The starting design was a 122-residue nanobody set against a DUF3024 domain-containing protein from a Gammaproteobacteria bacterium.

Target sequence: MSVSLLALQRARKQLDVFCAQRNRPGSELFCRVEDSSLVLQYNGQSLVRLEPDGTQWRIFWRREDRSWAPWPHLPVCDDIQRVIDELEQAPLHVHWSR

Starting binder: EVQLQASGGGLVQAGGSLRLSCAASGSNLKIAHSAWYRQSPGKERELVAKSNTTYKYYADSVKGRFTISNDAAKNTVDLQMNSLKPEDTAVYYCNAFIFRKSGDTGTMHFVWGQGTQVTVSS

Predicted starting complex, target first:
Amino acid sequence: MSVSLLALQRARKQLDVFCAQRNRPGSELFCRVEDSSLVLQYNGQSLVRLEPDGTQWRIFWRREDRSWAPWPHLPVCDDIQRVIDELEQAPLHVHWSR
Amino acid sequence: EVQLQASGGGLVQAGGSLRLSCAASGSNLKIAHSAWYRQSPGKERELVAKSNTTYKYYADSVKGRFTISNDAAKNTVDLQMNSLKPEDTAVYYCNAFIFRKSGDTGTMHFVWGQGTQVTVSS
Repeated sequence: MSVSLLALQRARKQLDVFCAQRNRPGSELFCRVEDSSLVLQYNGQSLVRLEPDGTQWRIFWRREDRSWAPWPHLPVCDDIQRVIDELEQAPLHVHWSR
Repeated sequence: EVQLQASGGGLVQAGGSLRLSCAASGSNLKIAHSAWYRQSPGKERELVAKSNTTYKYYADSVKGRFTISNDAAKNTVDLQMNSLKPEDTAVYYCNAFIFRKSGDTGTMHFVWGQGTQVTVSS
């Protein structure tokens, strides 16, 4: 649970920018802070969770049974940009109506 | 239910080529990550190739000979295998991290295809 407030705020800001750039009507992407973790929500549904672990983040995705599983190929990282790069590949933030 | 269907395996002579294909079933799907693994008798499953939108990775043993590719329109993951060697004989497995949209909700799936046998004769 130990993460510096500055580190948390910096990570949150990066994710907020990512989400704001990709929000669309019917495709709302938000980052929330929950118990020092960061949670990405898609249309109000929590789908991605980042838990602090020292200077690193543990990255999880939400299974259909609502359990959390480690992110495939990137379960841990120390650079939020790596997570943002992974989220660019996840279609949650792309336009589905095309 | 999201499933991956692998195809394209078979018997080929050394120096030949094969193209494996792995198709995702279902509507409103997008593949975020894809990978091919292989398992030879008596060995552990090893990563052969993986890709996403920013990079591709190849095991040293196949680099320069194998190419992984995605077709977003068909939701397929392909592995082009050239200059095949007897050492490439294995069961090949695809897997993918897939996002599916249904109305206002989204689901994520980490799915394995069934294995397809590749046999390279000398």

The binder leaned mainly on its CDR3 loop (residues are numbered sequentially along each chain, not by an antibody scheme). Phe97, Met108 and Phe110 gathered around the target's Trp61, while Phe99 and Lys101 reached target Trp96. From CDR1 and CDR2, His33 and Asn52 hydrogen-bonded to target Glu86 and Gln89, respectively.

All structures and effects described here came from comparing computed models, and none was measured. Each trial mutated the reference, meaning the best design up to that point.

## Trial 1: Positions 52 and 99

Assuming the binder acquired lysine in place of Asn52 and tryptophan in place of Phe99, the complex was predicted to be less stable. Asn52 had bonded to target Gln89, and Phe99 had rested on target Pro91, Leu92 and Trp96. Either larger side chain may have fitted poorly, but the variant had no reliable pose to show which.

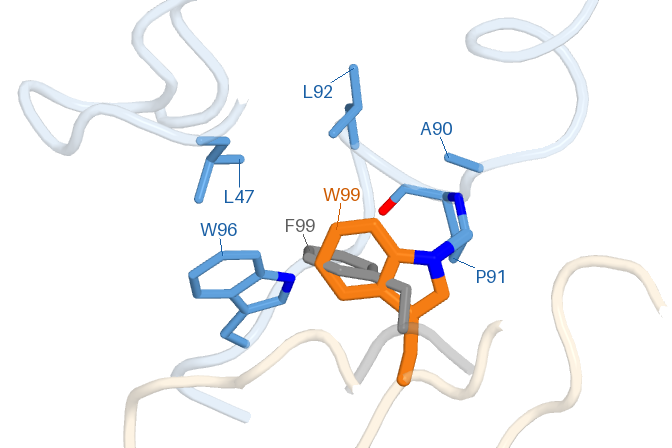
Tryptophan in place of Phe99 near target Pro91, Leu92 and Trp96, with the old side chain gray, the new one orange and target residues blue. In every panel, a dashed line is a polar contact in that particular model; a bond that most other predictions lack is treated as absent in the text.

## Trial 2: Positions 97 and 106

The binder with glutamate in place of Phe97 and alanine in place of Gly106 was predicted to grip the target less tightly. No dependable pose emerged. Gly106 had only grazed the target, whereas Phe97 had lain against target Trp61, Trp71 and Pro72, a nonpolar surface likely to compensate poorly for stripping water from a carboxylate.

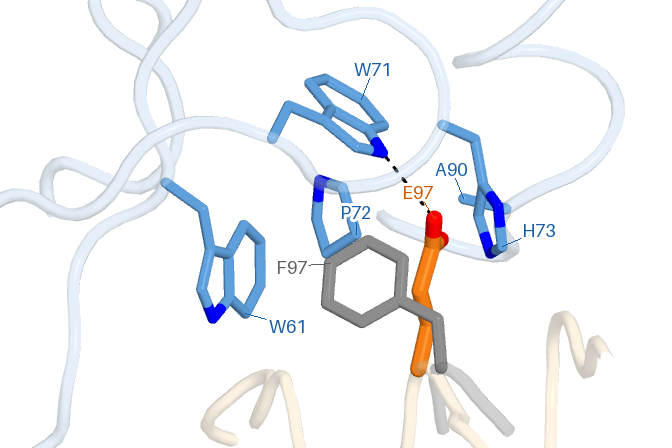
Glutamate in place of Phe97, near target Trp61, Trp71 and Pro72.

## Trial 3: Positions 32 and 97

Binding with glycine in place of Ala32 and tyrosine in place of Phe97 was predicted to worsen. Ala32 had made little contact, and the variant could not be placed with confidence. Glycine may have loosened CDR1, or the added hydroxyl may have lacked a partner among the target's tryptophans.

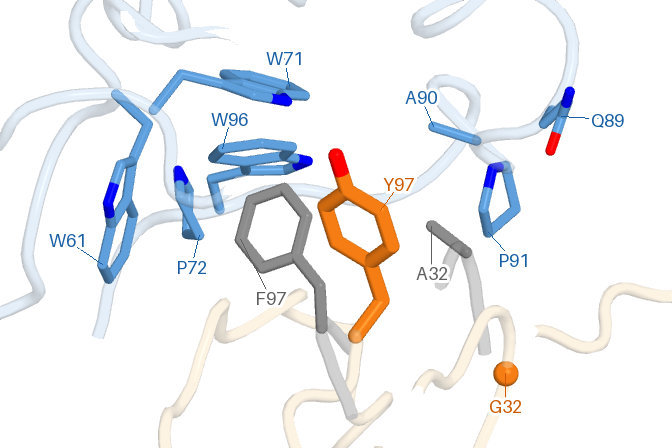
Tyrosine in place of Phe97 and glycine in place of Ala32, with target Trp61, Trp71, Pro72 and Ala90.

## Trial 4: Positions 53 and 108

In the models, glycine in place of Thr53 and tyrosine in place of Met108 appeared to boost binding. Methionine had touched target Leu47 and Trp61. Tyrosine kept both, added target Val48, Trp71, Ala90 and Leu92, and hydrogen-bonded to the Ala90 backbone, suggesting that it filled a hydrophobic pocket more completely.

Position 53 remained peripheral, but Thr54 took over the bond to target Gln89 from Asn52. Ala32 also settled on target Ala90, and Lys50 on target His73. Both mutations entered the reference.

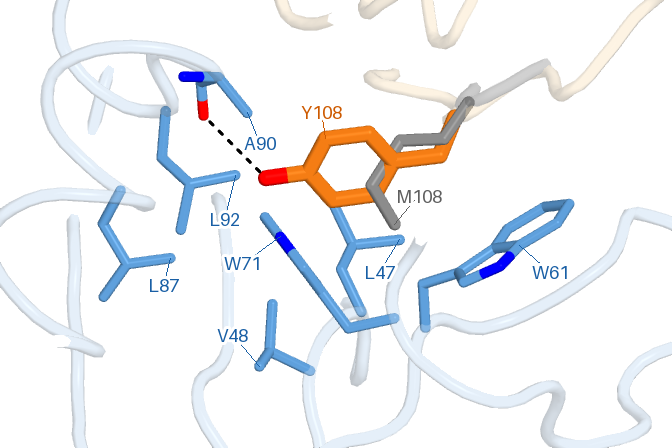
Tyrosine in place of Met108, among target Leu47, Val48, Trp61, Trp71, Ala90 and Leu92.

## Trial 5: Positions 31 and 108

With valine in place of Ile31 and histidine in place of Tyr108, the complex was expected to be much less stable. Its geometry was uncertain. Ile31 had only brushed target Gln89, so the likelier cause was putting a smaller, more polar ring in the pocket that tyrosine had filled.

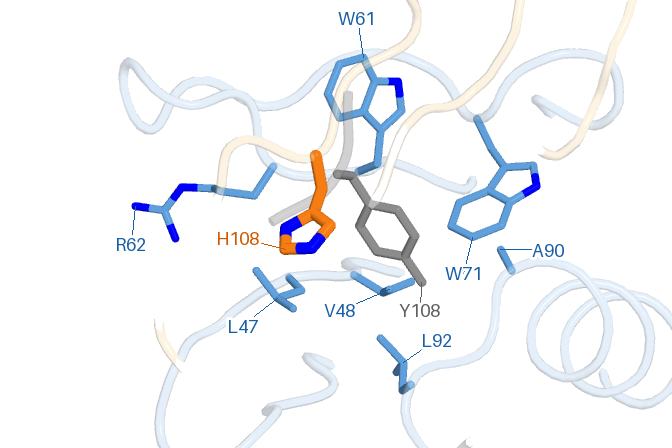
Histidine in place of Tyr108, overlaid on the earlier pose with target Leu47, Trp61, Trp71 and Leu92.

## Trial 6: Positions 101 and 108

The form carrying valine in place of Lys101 and phenylalanine in place of Tyr108 was predicted to grip more tightly. Phenylalanine kept all of tyrosine's packing without the bond to target Ala90, implying that the ring mattered more than the hydroxyl. Valine gave up lysine's bond to the backbone of target Gly26, but lay against target Tyr42 as well as Trp96. Either change could have helped, and both were carried forward.

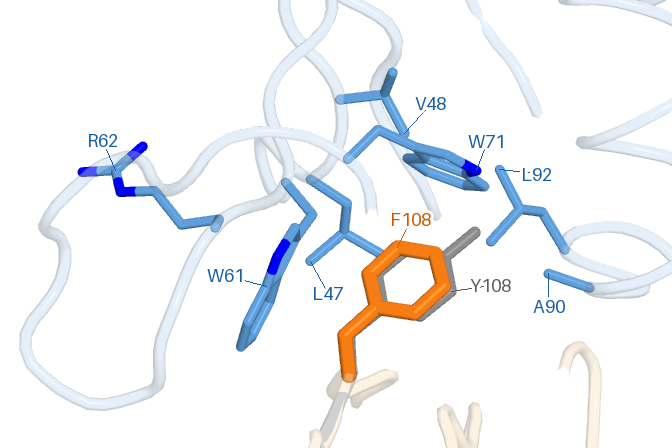
Phenylalanine in place of Tyr108, among target Leu47, Val48, Trp61, Trp71, Ala90 and Leu92.

## Trial 7: Positions 50 and 108

Predicted binding with tyrosine in place of Lys50 and tyrosine in place of Phe108 worsened sharply. No trustworthy pose was found. Because Tyr108 had been accommodated earlier, suspicion fell more on position 50, where a rigid ring replaced the flexible lysine lying against target His73.

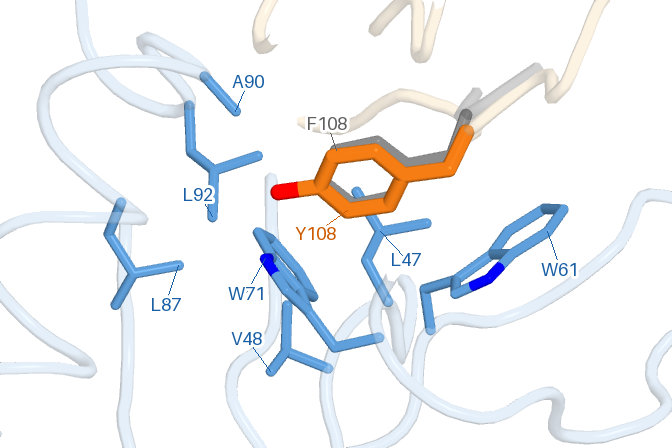
Tyrosine in place of Phe108, overlaid on the earlier pose with target Leu47, Trp61, Trp71 and Ala90.

## Trial 8: Positions 32 and 33

By the calculations, tyrosine in place of both Ala32 and His33 appeared to compromise binding. Tyr32 reached beyond target Ala90 to Trp71 and Pro91. Tyr33 packed against target Pro72 and His73 but lacked histidine's bond to target Glu86. Although Val101 gained target His95, Phe108 lost target Ala90, so the added bulk may have disturbed the pocket's rim.

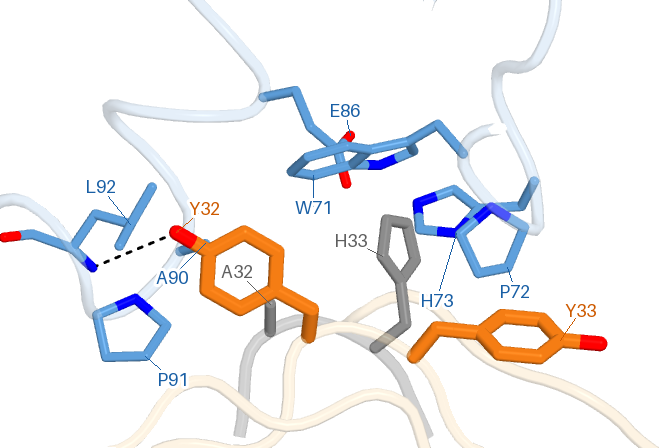
Tyrosines in place of Ala32 and His33, near target Trp71, Pro72, His73, Glu86 and Ala90.

## Trial 9: Positions 33 and 106

Given tyrosine in place of His33 and alanine in place of Gly106, the modelled complex was less stable. Tyr33 kept target His73 but not Glu86. Ala106 gained a contact with target Tyr42 while Phe99 lost its own, and Phe108 again parted from target Ala90. The new contact seemed to come at the expense of established packing.

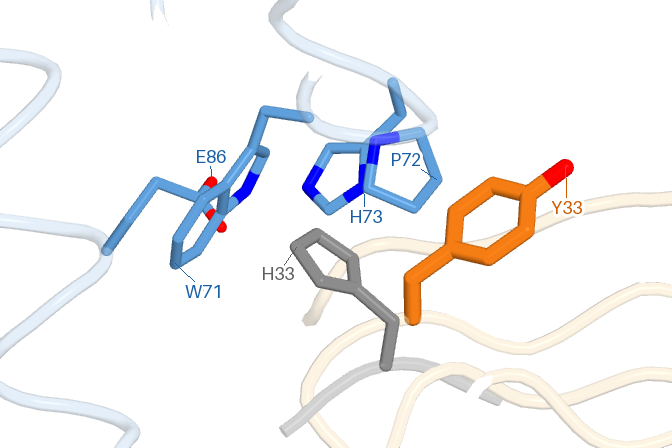
Tyrosine in place of His33, near target His73 and Glu86.

## Trial 10: Positions 30 and 33

The variant with glutamate in place of Lys30 and asparagine in place of His33 was predicted to hold the target far less tightly. It could not be positioned reliably. Lys30 had laid its long chain against target Pro91 and Trp96, and His33 against target His73 and Glu86. Both replacements were shorter and offered less nonpolar surface, which may have weakened the packing of CDR1.

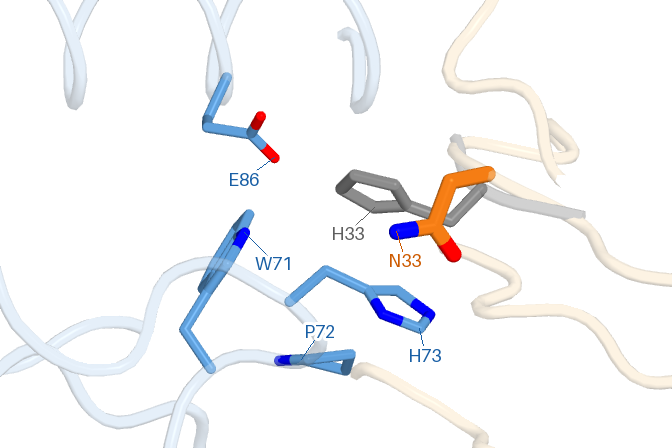
Asparagine in place of His33, overlaid on the earlier pose with target His73 and Glu86.

## Trial 11: Positions 97 and 108

Binding with aspartate in place of Phe97 and leucine in place of Phe108 was computed to worsen greatly. No convincing pose remained. Both original rings had pressed against target Trp61 and Trp71. Introducing a charge there while shrinking the pocket residue probably undermined the hydrophobic core, though the two effects could not be separated.

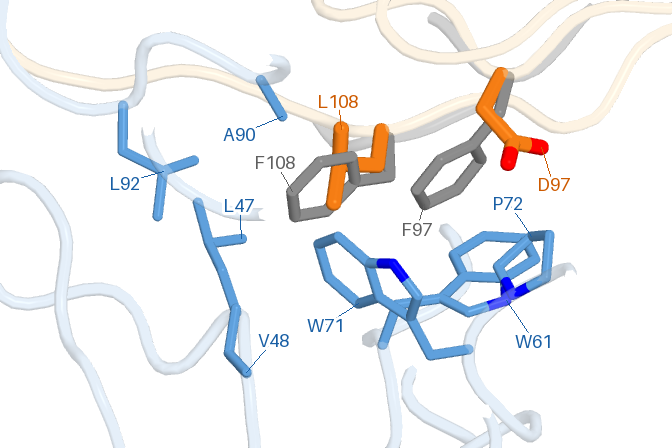
Aspartate in place of Phe97 and leucine in place of Phe108, overlaid on the earlier pose with target Trp61, Trp71 and Leu92.

## Trial 12: Positions 101 and 106

Methionine in place of Val101 and glutamine in place of Gly106 appeared, in the models, to impair binding. Methionine kept valine's partners, target Tyr42 and Trp96. Gln106 packed against that same tyrosine and made a backbone hydrogen bond to target Gln45. However, Asp104 lost its backbone bond to target Asn43, Thr105 left target Gln45, and Phe108 left target Val48, suggesting that the loop had shifted unfavorably.

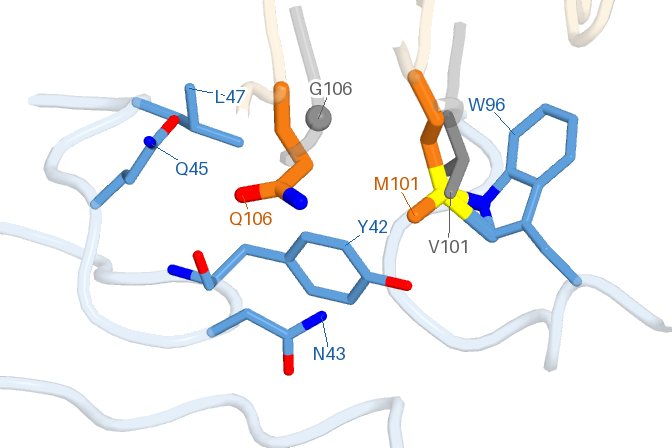
Methionine in place of Val101 and glutamine in place of Gly106, with target Tyr42, Asn43, Gln45 and Trp96.

## Trial 13: Positions 33 and 109

Once the binder had tyrosine in place of both His33 and His109, the complex was predicted to be far less stable. Yet Tyr33 hydrogen-bonded to target Trp71 and Glu86 and packed widely, while Tyr109 added a bond to target Glu64. Against these gains, Val101 lost target Trp96 and Phe108 lost target Ala90. The contacts did not readily explain so large a decline.

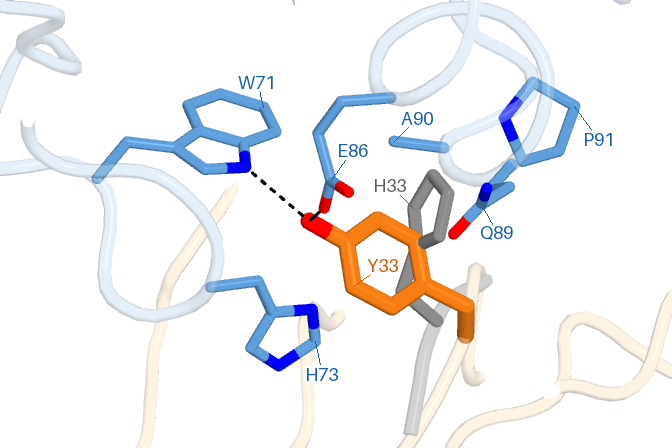
Tyrosine in place of His33, with the old binder overlaid on the new pose near target Trp71, His73, Glu86 and Ala90.

## Trial 14: Positions 31 and 107

The form with leucine in place of Ile31 and lysine in place of Thr107 had a much weaker predicted grip. Its pose was unresolved. Ile31 had scarcely touched target Gln89, and Thr107 had scarcely touched target Glu64, which lysine might even have attracted. These contacts left the result unexplained.

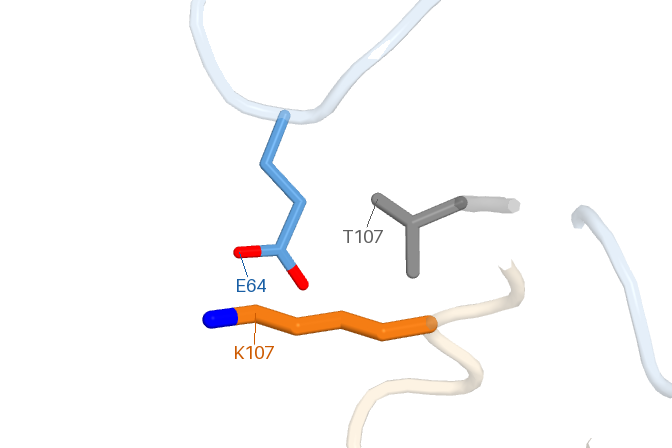
Lysine in place of Thr107, near target Glu64.

## Trial 15: Positions 104 and 106

Binding with tyrosine in place of Asp104 and aspartate in place of Gly106 was expected to worsen markedly. There was no reliable pose. Asp104 had bonded to target Asn43 and Gln45 through its backbone, an interaction that depends on loop shape. Glycine allows backbone angles that other residues resist, so its loss may have altered that shape.

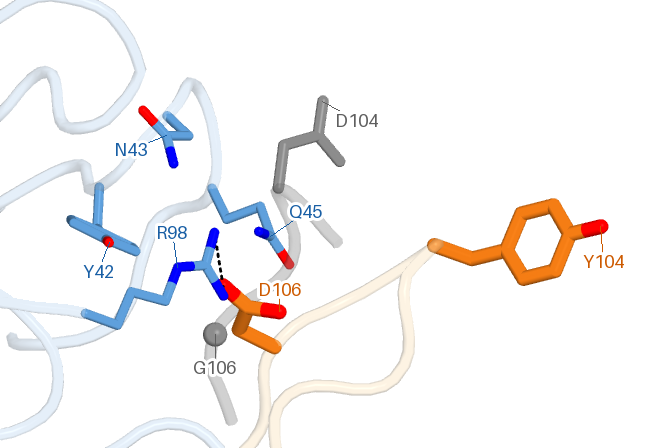
Tyrosine in place of Asp104 and aspartate in place of Gly106, near target Tyr42, Asn43 and Gln45.

## Trial 16: Positions 30 and 108

According to the predictions, arginine in place of Lys30 and alanine in place of Phe108 severely compromised binding. The variant's placement was uncertain. Arginine preserved a long, positive side chain at the position facing target Pro91 and Trp96. Alanine, however, would have left the pocket nearly empty, making it the more plausible cause.

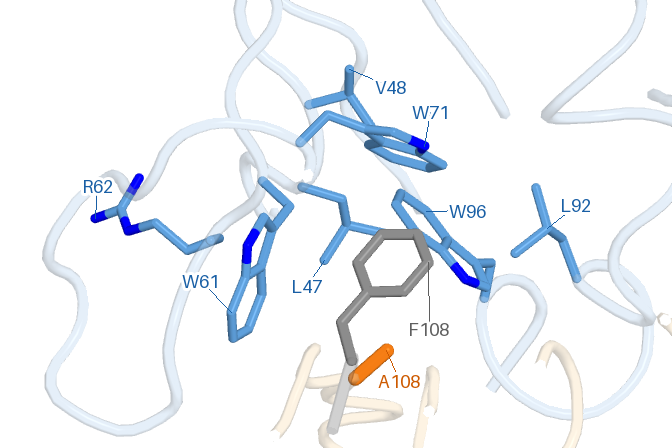
Alanine in place of Phe108, with target Leu47, Val48, Trp61, Trp71 and Leu92.

## Trial 17: Positions 101 and 108

With proline in place of Val101 and glutamate in place of Phe108, the computed complex was much less stable. No credible pose was obtained. Proline could have bent the loop away from target Tyr42 and Trp96, while glutamate would have brought a charge into the hydrophobic pocket. Either might have sufficed.

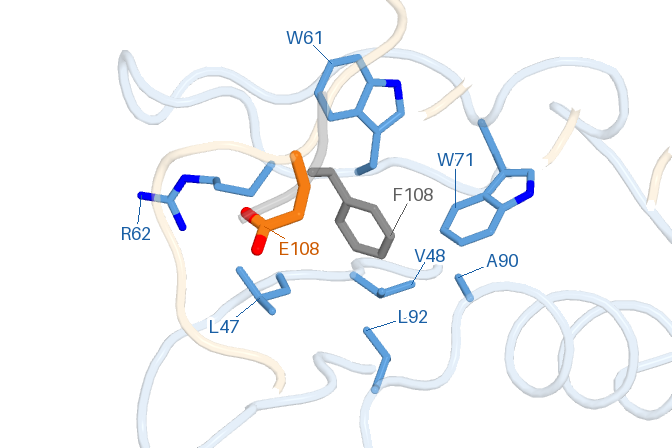
Glutamate in place of Phe108, overlaid on the earlier pose with target Leu47, Trp61, Trp71 and Leu92.

## Trial 18: Positions 33 and 110

The binder with leucine in place of His33 and tyrosine in place of Phe110 was predicted to grip more tightly. Leucine exchanged histidine's contacts with target His73 and Glu86 for packing against target Pro72, showing that histidine's hydrogen bond was dispensable here. A moderately sized nonpolar side chain may have suited the proline without disturbing Phe108. Tyr110 kept phenylalanine's partners, target Trp61 and Pro72. Neither mutation was tested alone, and both joined the reference.

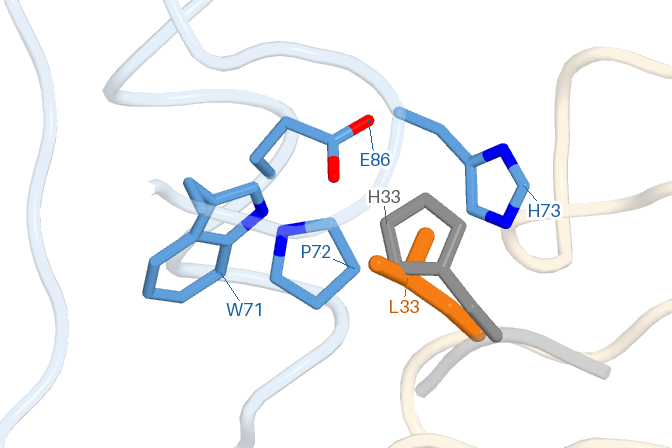
Leucine in place of His33, near target Pro72, His73 and Glu86.

## Trial 19: Positions 30 and 99

Modelled binding with methionine in place of Lys30 and tryptophan in place of Phe99 worsened greatly. Met30 kept target Pro91 but traded target Trp96 for His95. Trp99 retained phenylalanine's contacts with target Tyr42, Leu47 and Leu92 and added Trp96. Meanwhile, Phe108 lost target Leu47 and Val48, so the larger ring may have crowded its neighbor in the pocket.

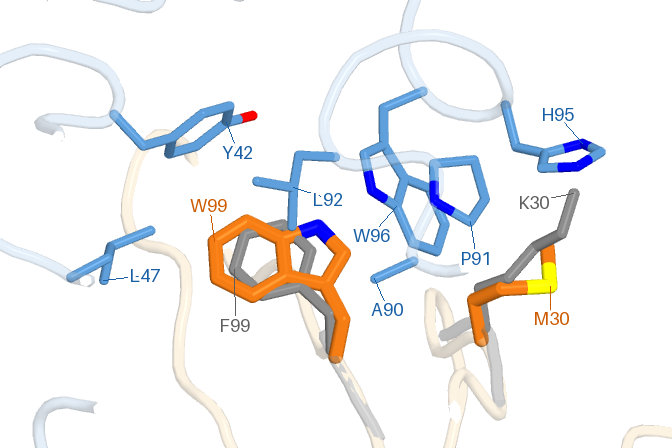
Methionine in place of Lys30 and tryptophan in place of Phe99, with target Leu47, Pro91, Leu92, His95 and Trp96.

## The resulting design

The best design came from trial 18 and differed from the start by Leu33, Gly53, Val101, Phe108 and Tyr110. Its predicted binding was far better than the starting design's, although the modelled interface was only moderately certain.

Final binder: EVQLQASGGGLVQAGGSLRLSCAASGSNLKIALSAWYRQSPGKERELVAKSNGTYKYYADSVKGRFTISNDAAKNTVDLQMNSLKPEDTAVYYCNAFIFRVSGDTGTFHYVWGQGTQVTVSS

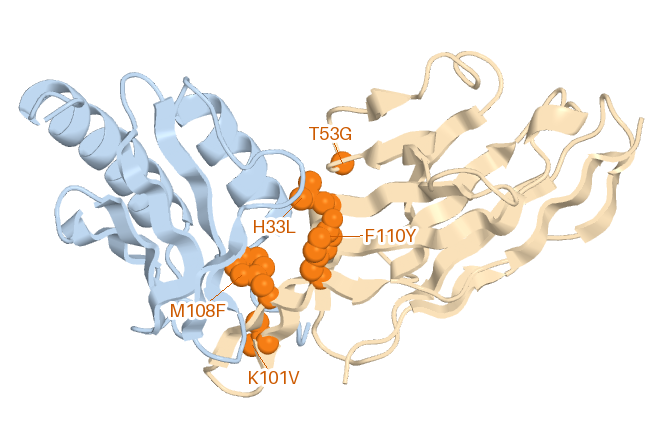
The whole final complex, with the target pale blue, the binder pale orange and the side chains that differ from the start as orange spheres.

## What the target favored

The predictions favored an interface built on aromatic side chains in CDR3. Binder position 108 did best with phenylalanine, or alternatively tyrosine, in the pocket of target Leu47, Val48, Trp61, Trp71, Ala90 and Leu92. Phe97 and Tyr110 covered target Trp61 and Pro72, while Phe99 and Val101 met target Tyr42.

Around this core, the favored design placed Leu33 on target Pro72 and Lys30 on target Pro91 and Trp96. Lys50, Asn52 and Thr54 hydrogen-bonded to target His73, Glu86 and Gln89, respectively. Gly106 was retained, and the Asp104 backbone bonded to target Asn43 and Gln45.

Because mutations came in pairs, the cautions are inferences. The predictions argued against acidic residues at binder positions 97 and 108, smaller side chains at 108, tyrosine at 33, tryptophan at 99 and replacement of Gly106. Above all, they favored keeping the ring at 108 fully seated, since every variant that visibly loosened it fared worse despite new contacts elsewhere.